Editing a minibinder against a Caudoviricetes coil containing protein

A phenylalanine stands out among the mostly aliphatic and polar side chains of the binding site on the target, a coil containing protein from unclassified Caudoviricetes. The site combines a beta strand with a neighbouring helical surface.

Target sequence: MKLVIMMQVVDEENNVLAEQDGHIANFEKLDSFSVGNLVRQWVGEKIYSLKVAAITSGIEDNTSDK

Starting minibinder, 79 residues: DNKYEYRFSVTLEGAPELAEHARRVASVFAEIMEAHKRHPGLDIQDLFARAIISILDYRKSPQAGRRALEDIRRYLRSQ

Folding the sequences together gives this model.
């Protein structure tokens, strides 16, 4: 089976400011340790990309708040 | 800081029996990101991984999958 995740950042007016998606093929063939490592890396990349895209669209991010 | 939100959609192709659990995983993802706004030190990569792993737990036992998600929610409430 294939896991598909879509992620969006939206403002209070429901405008989509940024969007990312990703997938993991053959998800059921991986053990939990391997899934955990893939997801940690994949999520880190995608959330970072969403933050960058949101900043480019005019939403500021504070460099001291991570 | 609170003027935006994250939305998630989780789909499992080839496993329609998991659709309801996938929707719960998406809901938990949104909850993690809301909690992260208030607690930037939360390890969101680990929490997302735990939520995704719950899908594998669900395939073994629906109760195990639901419990894994509830454990995440309980953790978020304690933050």
């Amino acid at each position: 089976m294939k896991l598909v995740i879509m992620m969006q950042v939206v403002d209070e007016e429901n405008n989509v400011l940024a969007e990312q998606d990703g997938h993991i093929a053959n998800f059921e063939k991986l053990d939990s340790f391997s899934v955990g490592n893939l997801v940690r890396q994949w999520v880190g990349e995608k959330i970072y990309s969403l933050k960058v895209a949101a900043i480019t669209s005019g939403i500021e991010d504070n460099t001291s708040d991570k | 800081d609170n003027k935006y939100e994250y939305r998630f959609s989780v789909t499992l192709e080839g496993a329609p029996e998991l659709a309801e659990h996938a929707r719960r995983v998406a809901s938990v993802f949104a909850e993690i990101m809301e909690a992260h706004k208030r607690h930037p030190g939360l390890d969101i990569q680990d929490l997302f991984a735990r939520a995704i792993i719950s899908i594998l737990d669900y395939r073994k036992s629906p109760q195990a999958g639901r419990r894994a998600l509830e454990d995440i929610r309980r953790y978020l409430r304690s933050q």

All structures and outcomes here are computed predictions, not measurements.

In the starting model, the binder's strand pairs with the target's, with backbone hydrogen bonds from binder residues 5, 7, 9, 11 and 13 to target V10, Q8, M6, V4 and K2. The binder's second helix lies across the helical surface, including the target's phenylalanine, F27, and its first helix reaches target I5 and I47. Each trial edits the reference, the best design so far, and is judged against it.

Trial 1. Is the D1S variant an improvement over the starting design for binding the target?

Result: Yes, a predicted improvement. The aspartate in the binder's N-terminal loop has no lasting contact with the target, and the serine only grazes target N62. Elsewhere, binder M33 loses contact with target I47. These contacts do not explain the gain. D1S is carried forward into the reference.

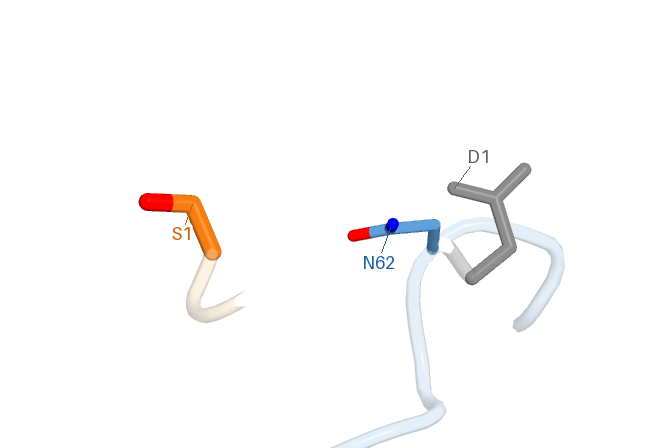
D1S near target N62, with the old binder laid onto the new pose, the old side chain gray, the new one orange and the target residue blue. Only one of the repeated predictions is pictured each time, with dashes for its possible hydrogen bonds; the text goes by what most predictions agree on, which may be fewer bonds.

Trial 2. Is binding to the target diminished in the F48V/I52Q variant?

Result: Yes, predicted binding is diminished, and both edits are dropped. On the binder's second helix, V48 still meets target V43. Q52 keeps target L3 and V39 and reaches I5, but loses F27. A polar amide probably suits this hydrophobic cluster poorly, though the smaller side chain at 48 may also contribute.

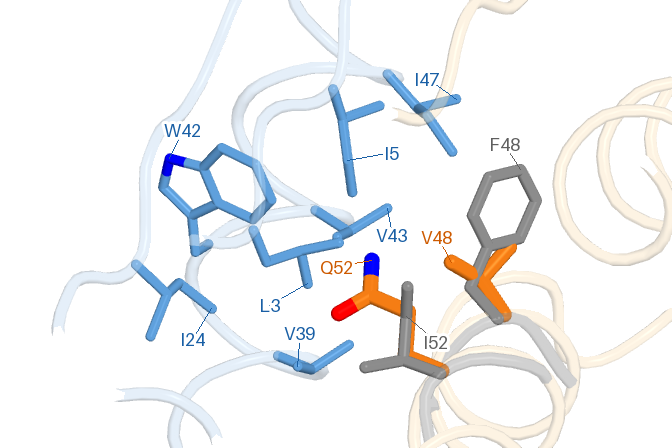
F48V/I52Q among target L3, I5, V39, V43 and I47.

Trial 3. How would E13D change the interaction with the target?

Result: It likely wouldn't change it, according to the prediction. The shorter aspartate on the binder's strand loses contact with target V4 but keeps both its packing and its backbone hydrogen bond with K2. Strand pairing appears to matter more here than side-chain reach. The reference keeps E13.

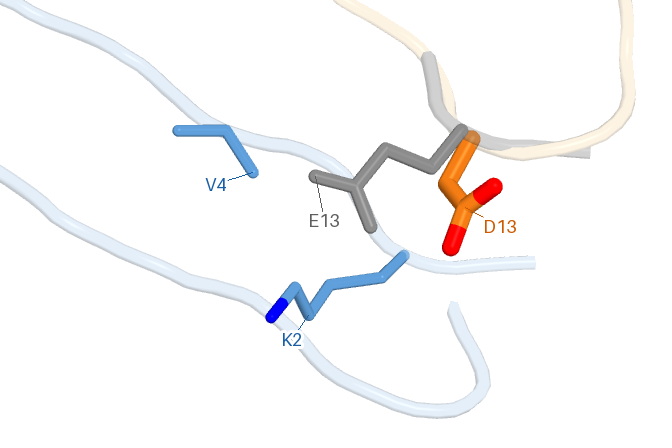
E13D beside target K2 and V4.

Trial 4. Does binding survive R59K intact?

Result: Yes, it is predicted to stay intact. R59, on the binder's second helix, rests against target M1 and E28. Lysine keeps the positive charge and the M1 contact while losing E28, which suggests that touching E28 is dispensable. With nothing gained, R59 stays.

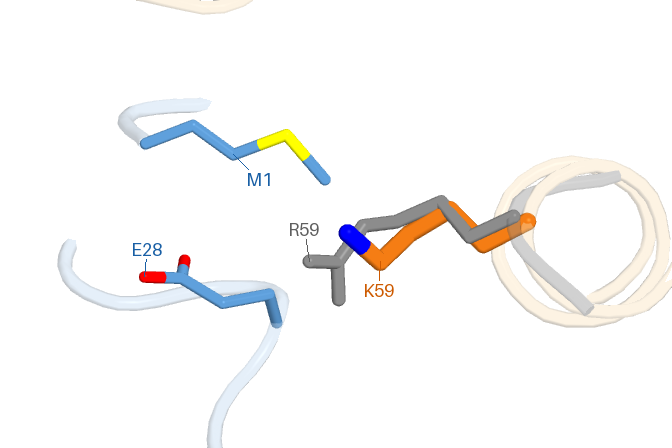
R59K with target M1 and E28.

Trial 5. Should the Y6F/Q45I variant be considered a downgrade from the reference?

Result: No, it is computed to be essentially a lateral move, and is not kept. On the binder's strand, F6 retains target V9 and L50 and adds K51. On the second helix, I45 cannot make glutamine's hydrogen bond to the backbone of target R40, and it trades V43 for V39. The salt bridge from binder D46 to target R40 disappears, while one forms from binder K3 to target E12. Gains and losses may offset each other.

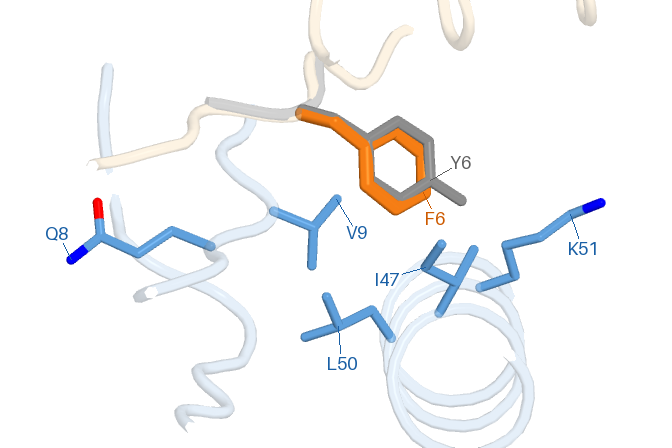
Y6F near target V9, L50 and K51.

Trial 6. Is the Y6L variant a weaker or stronger partner for the target?

Result: Apparently neither, as modelled. Leucine keeps this strand position against target V9 but no longer reaches L50. An aromatic ring seems unnecessary when another hydrophobic side chain can cover V9. The reference retains Y6.

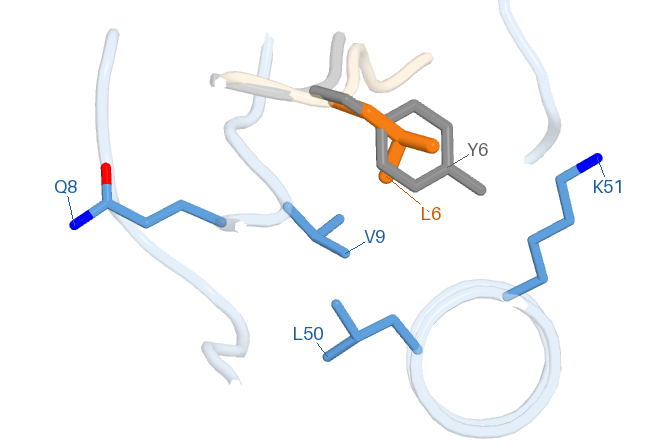
Y6L with target Q8, V9, L50 and K51.

Trial 7. Is the E5K/L56K variant an improvement over the reference for binding the target?

Result: Yes, an improvement is predicted. On the binder's second helix, L56 touches target F27 and V35. K56 keeps both, adds D31 and S32, and hydrogen bonds to the backbone of F27 and L30. Lysine plausibly suits this spot because its carbon chain can pack while its amine reaches backbone carbonyls.

On the binder's strand, K5 preserves the pairing and packing with target V10 and forms a hydrogen bond to target N14, while binder R7 switches its side-chain hydrogen bond from N14 to target Q8. Neither edit is tested alone, so the credit belongs to the pair. Both join D1S in the reference.

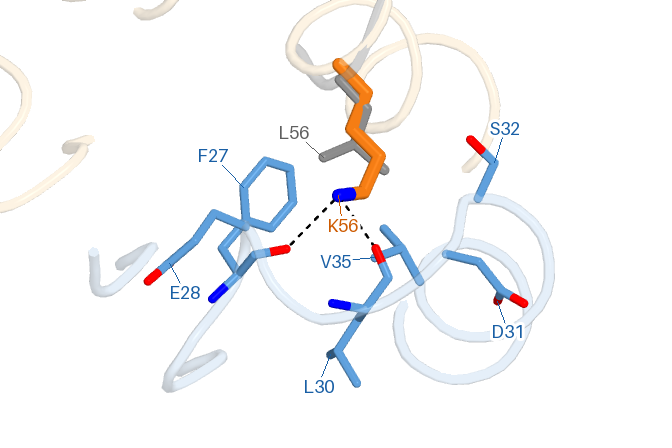
L56K among target F27, L30, D31, S32 and V35.

Trial 8. Is binding to the target diminished in the F8M variant?

Result: No, computed binding is undiminished. In the current reference, F8 on the binder's strand lies against target M7 and I47. Methionine keeps M7, and binder I44 picks up I47, which may compensate for the missing ring. The edit is not adopted.

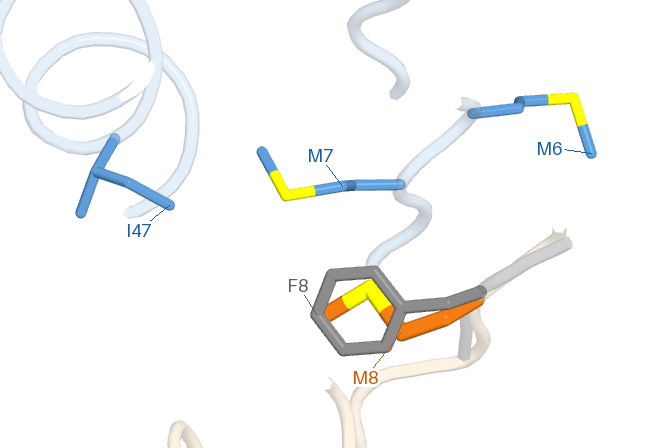
F8M beside target M6, M7 and I47.

Trial 9. How would S9Y change the interaction with the target?

Result: It is not expected to change it. Binder S9 pairs with target M6 through the backbone, and tyrosine keeps that bond while laying its side chain against M6. The strand evidently has room for a ring here, but the added contact brings no clear benefit, so S9 remains.

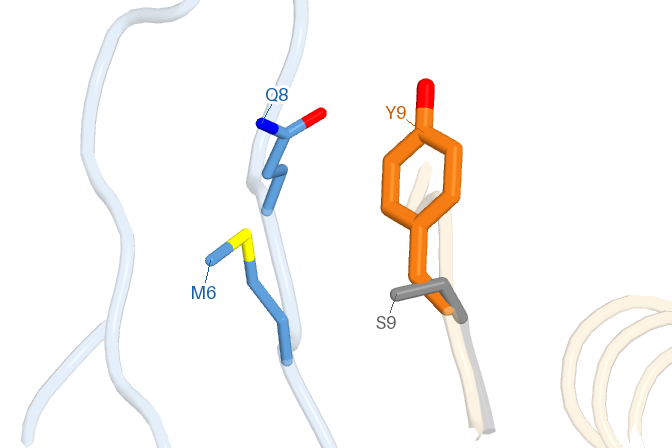
S9Y next to target M6 and Q8.

Trial 10. Does binding survive E13Q intact?

Result: Yes, modelled binding is intact. Glutamine maintains the strand's backbone bond and packing with target K2 and also touches V4. Although it neighbours a target lysine, position 13 does not seem to need its negative charge. The reference is unchanged.

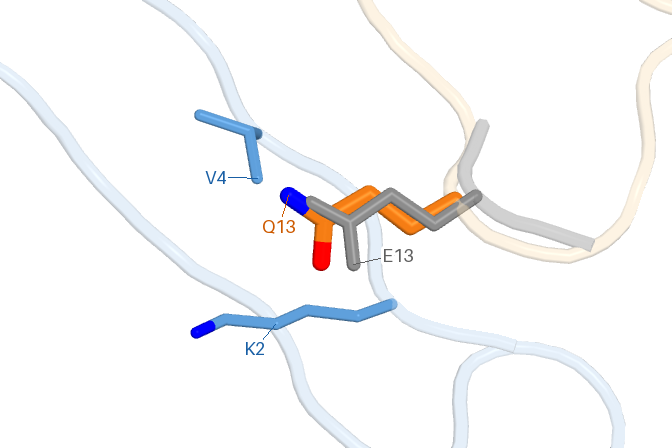
E13Q alongside target K2 and V4.

Trial 11. Should the F29K variant be considered a downgrade from the reference?

Result: Yes, a predicted downgrade. F29 extends from the binder's first helix to pack against target I5, which the lysine hardly reaches. Binder F8 also loses target I47. The likely cost is the exchange of a broad nonpolar ring for a charged group in hydrophobic surroundings. F29 stays.

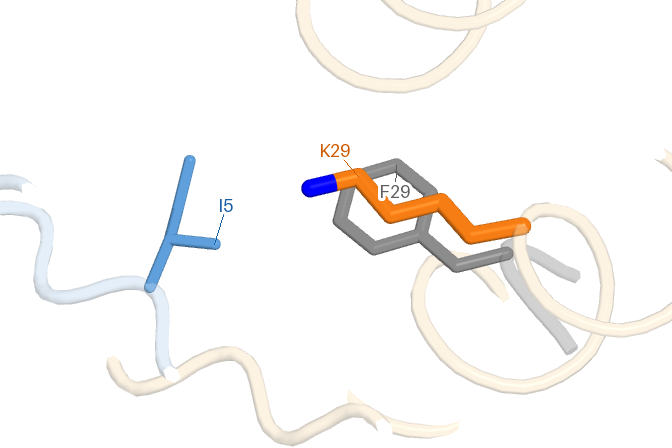
F29K near target I5.

Trial 12. Is the V10W variant a weaker or stronger partner for the target?

Result: Far weaker, it appears from the prediction. The binder's own V10, on its strand, only brushes target L3 and V4, whereas tryptophan presses against L3, V4 and I5. Meanwhile binder I52 loses target L3 and I5, and binder L12 loses target M1, although binder F8 and L18 pick up I5 and M1, respectively. The bulky ring probably crowds the interface and displaces better-fitting neighbours. The edit is discarded.

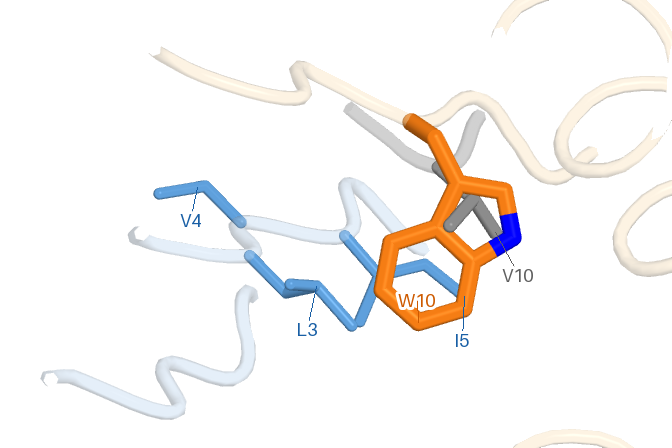
V10W with target L3, V4 and I5.

Trial 13. Is the I55W/R59N variant an improvement over the reference for binding the target?

Result: No, it is predicted to be a step backward. On the binder's second helix, W55 keeps target F27 and adds L3, but N59 gives up target M1 and finds no steady partner. Binder K56 also stops packing against target F27 and V35. Crowding by tryptophan, the shorter reach of asparagine, or both could be responsible. Neither edit is kept.

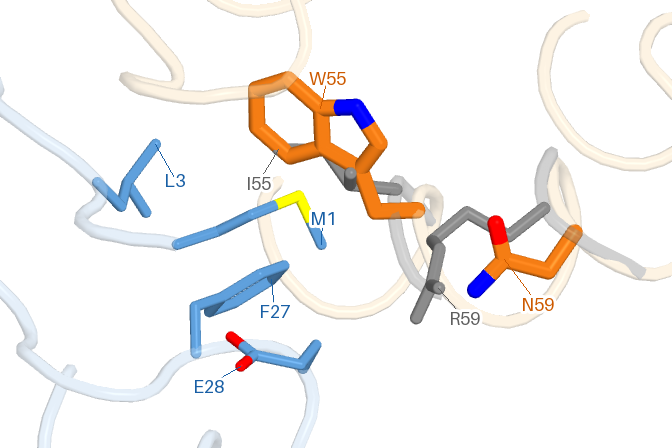
I55W/R59N near target M1, L3, F27 and E28.

Trial 14. Is binding to the target diminished in the H36Q/Q45E variant?

Result: No, it is expected to be undiminished. On the binder's first helix, Q36 hydrogen bonds to target K51, as histidine does. On the second, E45 keeps its packing against target R40, V43 and G44 but loses the hydrogen bond to the R40 backbone, which a carboxylate cannot donate. As in trial 5, that bond appears expendable, though both trials include another edit. The reference stands.

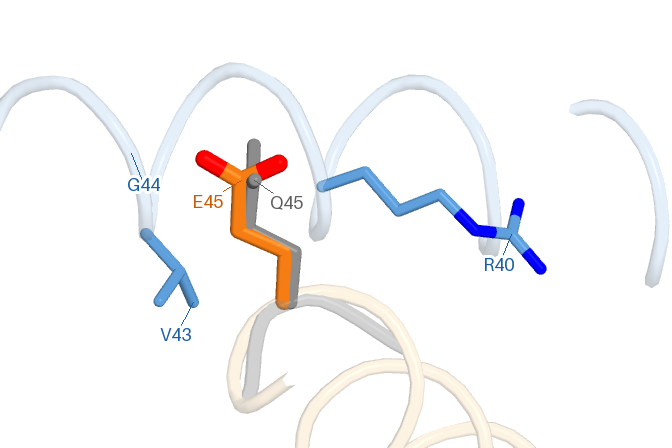
Q45E beside target R40, V43 and G44.

Trial 15. How would R7K change the interaction with the target?

Result: It likely wouldn't change the modelled interaction. Lysine preserves the strand's backbone pairing with target Q8, giving up arginine's side-chain hydrogen bond to Q8 and resting against target V10 instead. Either long, basic residue seems to serve, and R7 is retained.

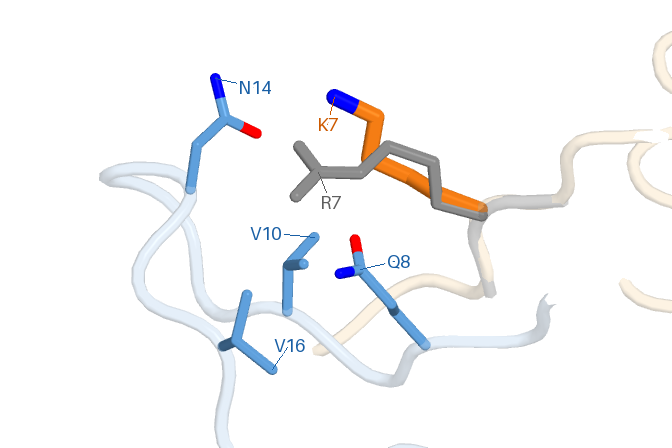
R7K among target Q8, V10, N14 and V16.

Trial 16. Does binding survive K3A/R7K intact?

Result: Yes, predicted binding is intact. K3, in the binder's N-terminal loop, forms a salt bridge with target E12, which alanine scarcely touches. Binder K7 behaves as in the previous trial. Since R7K alone is neutral, this salt bridge probably contributes little. The pair is not carried forward.

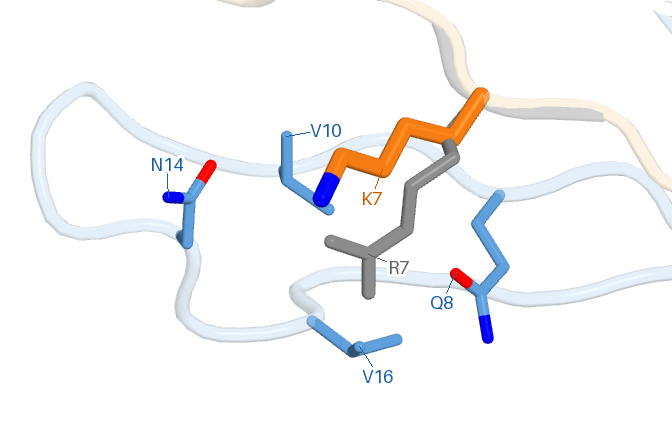
R7K in the K3A/R7K variant, with target Q8, V10, N14 and V16.

The best design overall is D1S/E5K/L56K. It is predicted to bind far better than the starting design, and its interface is modelled with confidence.

Final sequence: SNKYKYRFSVTLEGAPELAEHARRVASVFAEIMEAHKRHPGLDIQDLFARAIISIKDYRKSPQAGRRALEDIRRYLRSQ

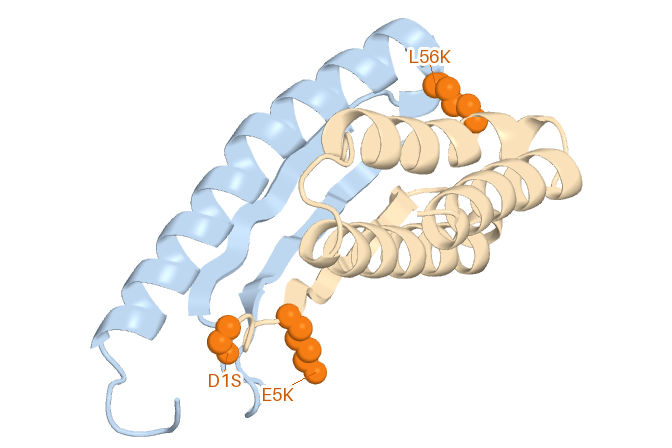
The whole final complex, with the target pale blue, the binder pale orange and the side chains of D1S/E5K/L56K as orange spheres.

The predictions favor a binder that pairs a strand with target K2 through V10 and covers the adjoining hydrophobic surface with helices. Binder positions 5, 7, 9, 11 and 13 carry the pairing through their backbones, and the side-chain edits tried at 7, 9 and 13 make little difference. Positions 6 and 8 accept the other hydrophobic residues tried, while the salt bridge from position 3 and the hydrogen bond from position 45 look optional.

Around target L3, I5 and F27, the predictions favor a compact valine at binder position 10, a hydrophobic ring at 29 and, on the less direct evidence of paired edits, nonpolar F48, I52 and I55 with a long side chain at 59 that reaches target M1. They also favor lysines at 5 and 56 together, which add hydrogen bonds while keeping their packing, and serine over aspartate at 1, for unclear reasons. The things to avoid appear to be charged or polar groups inside the hydrophobic cluster and bulky rings that gain contacts at their neighbours' expense, above all tryptophan at binder position 10.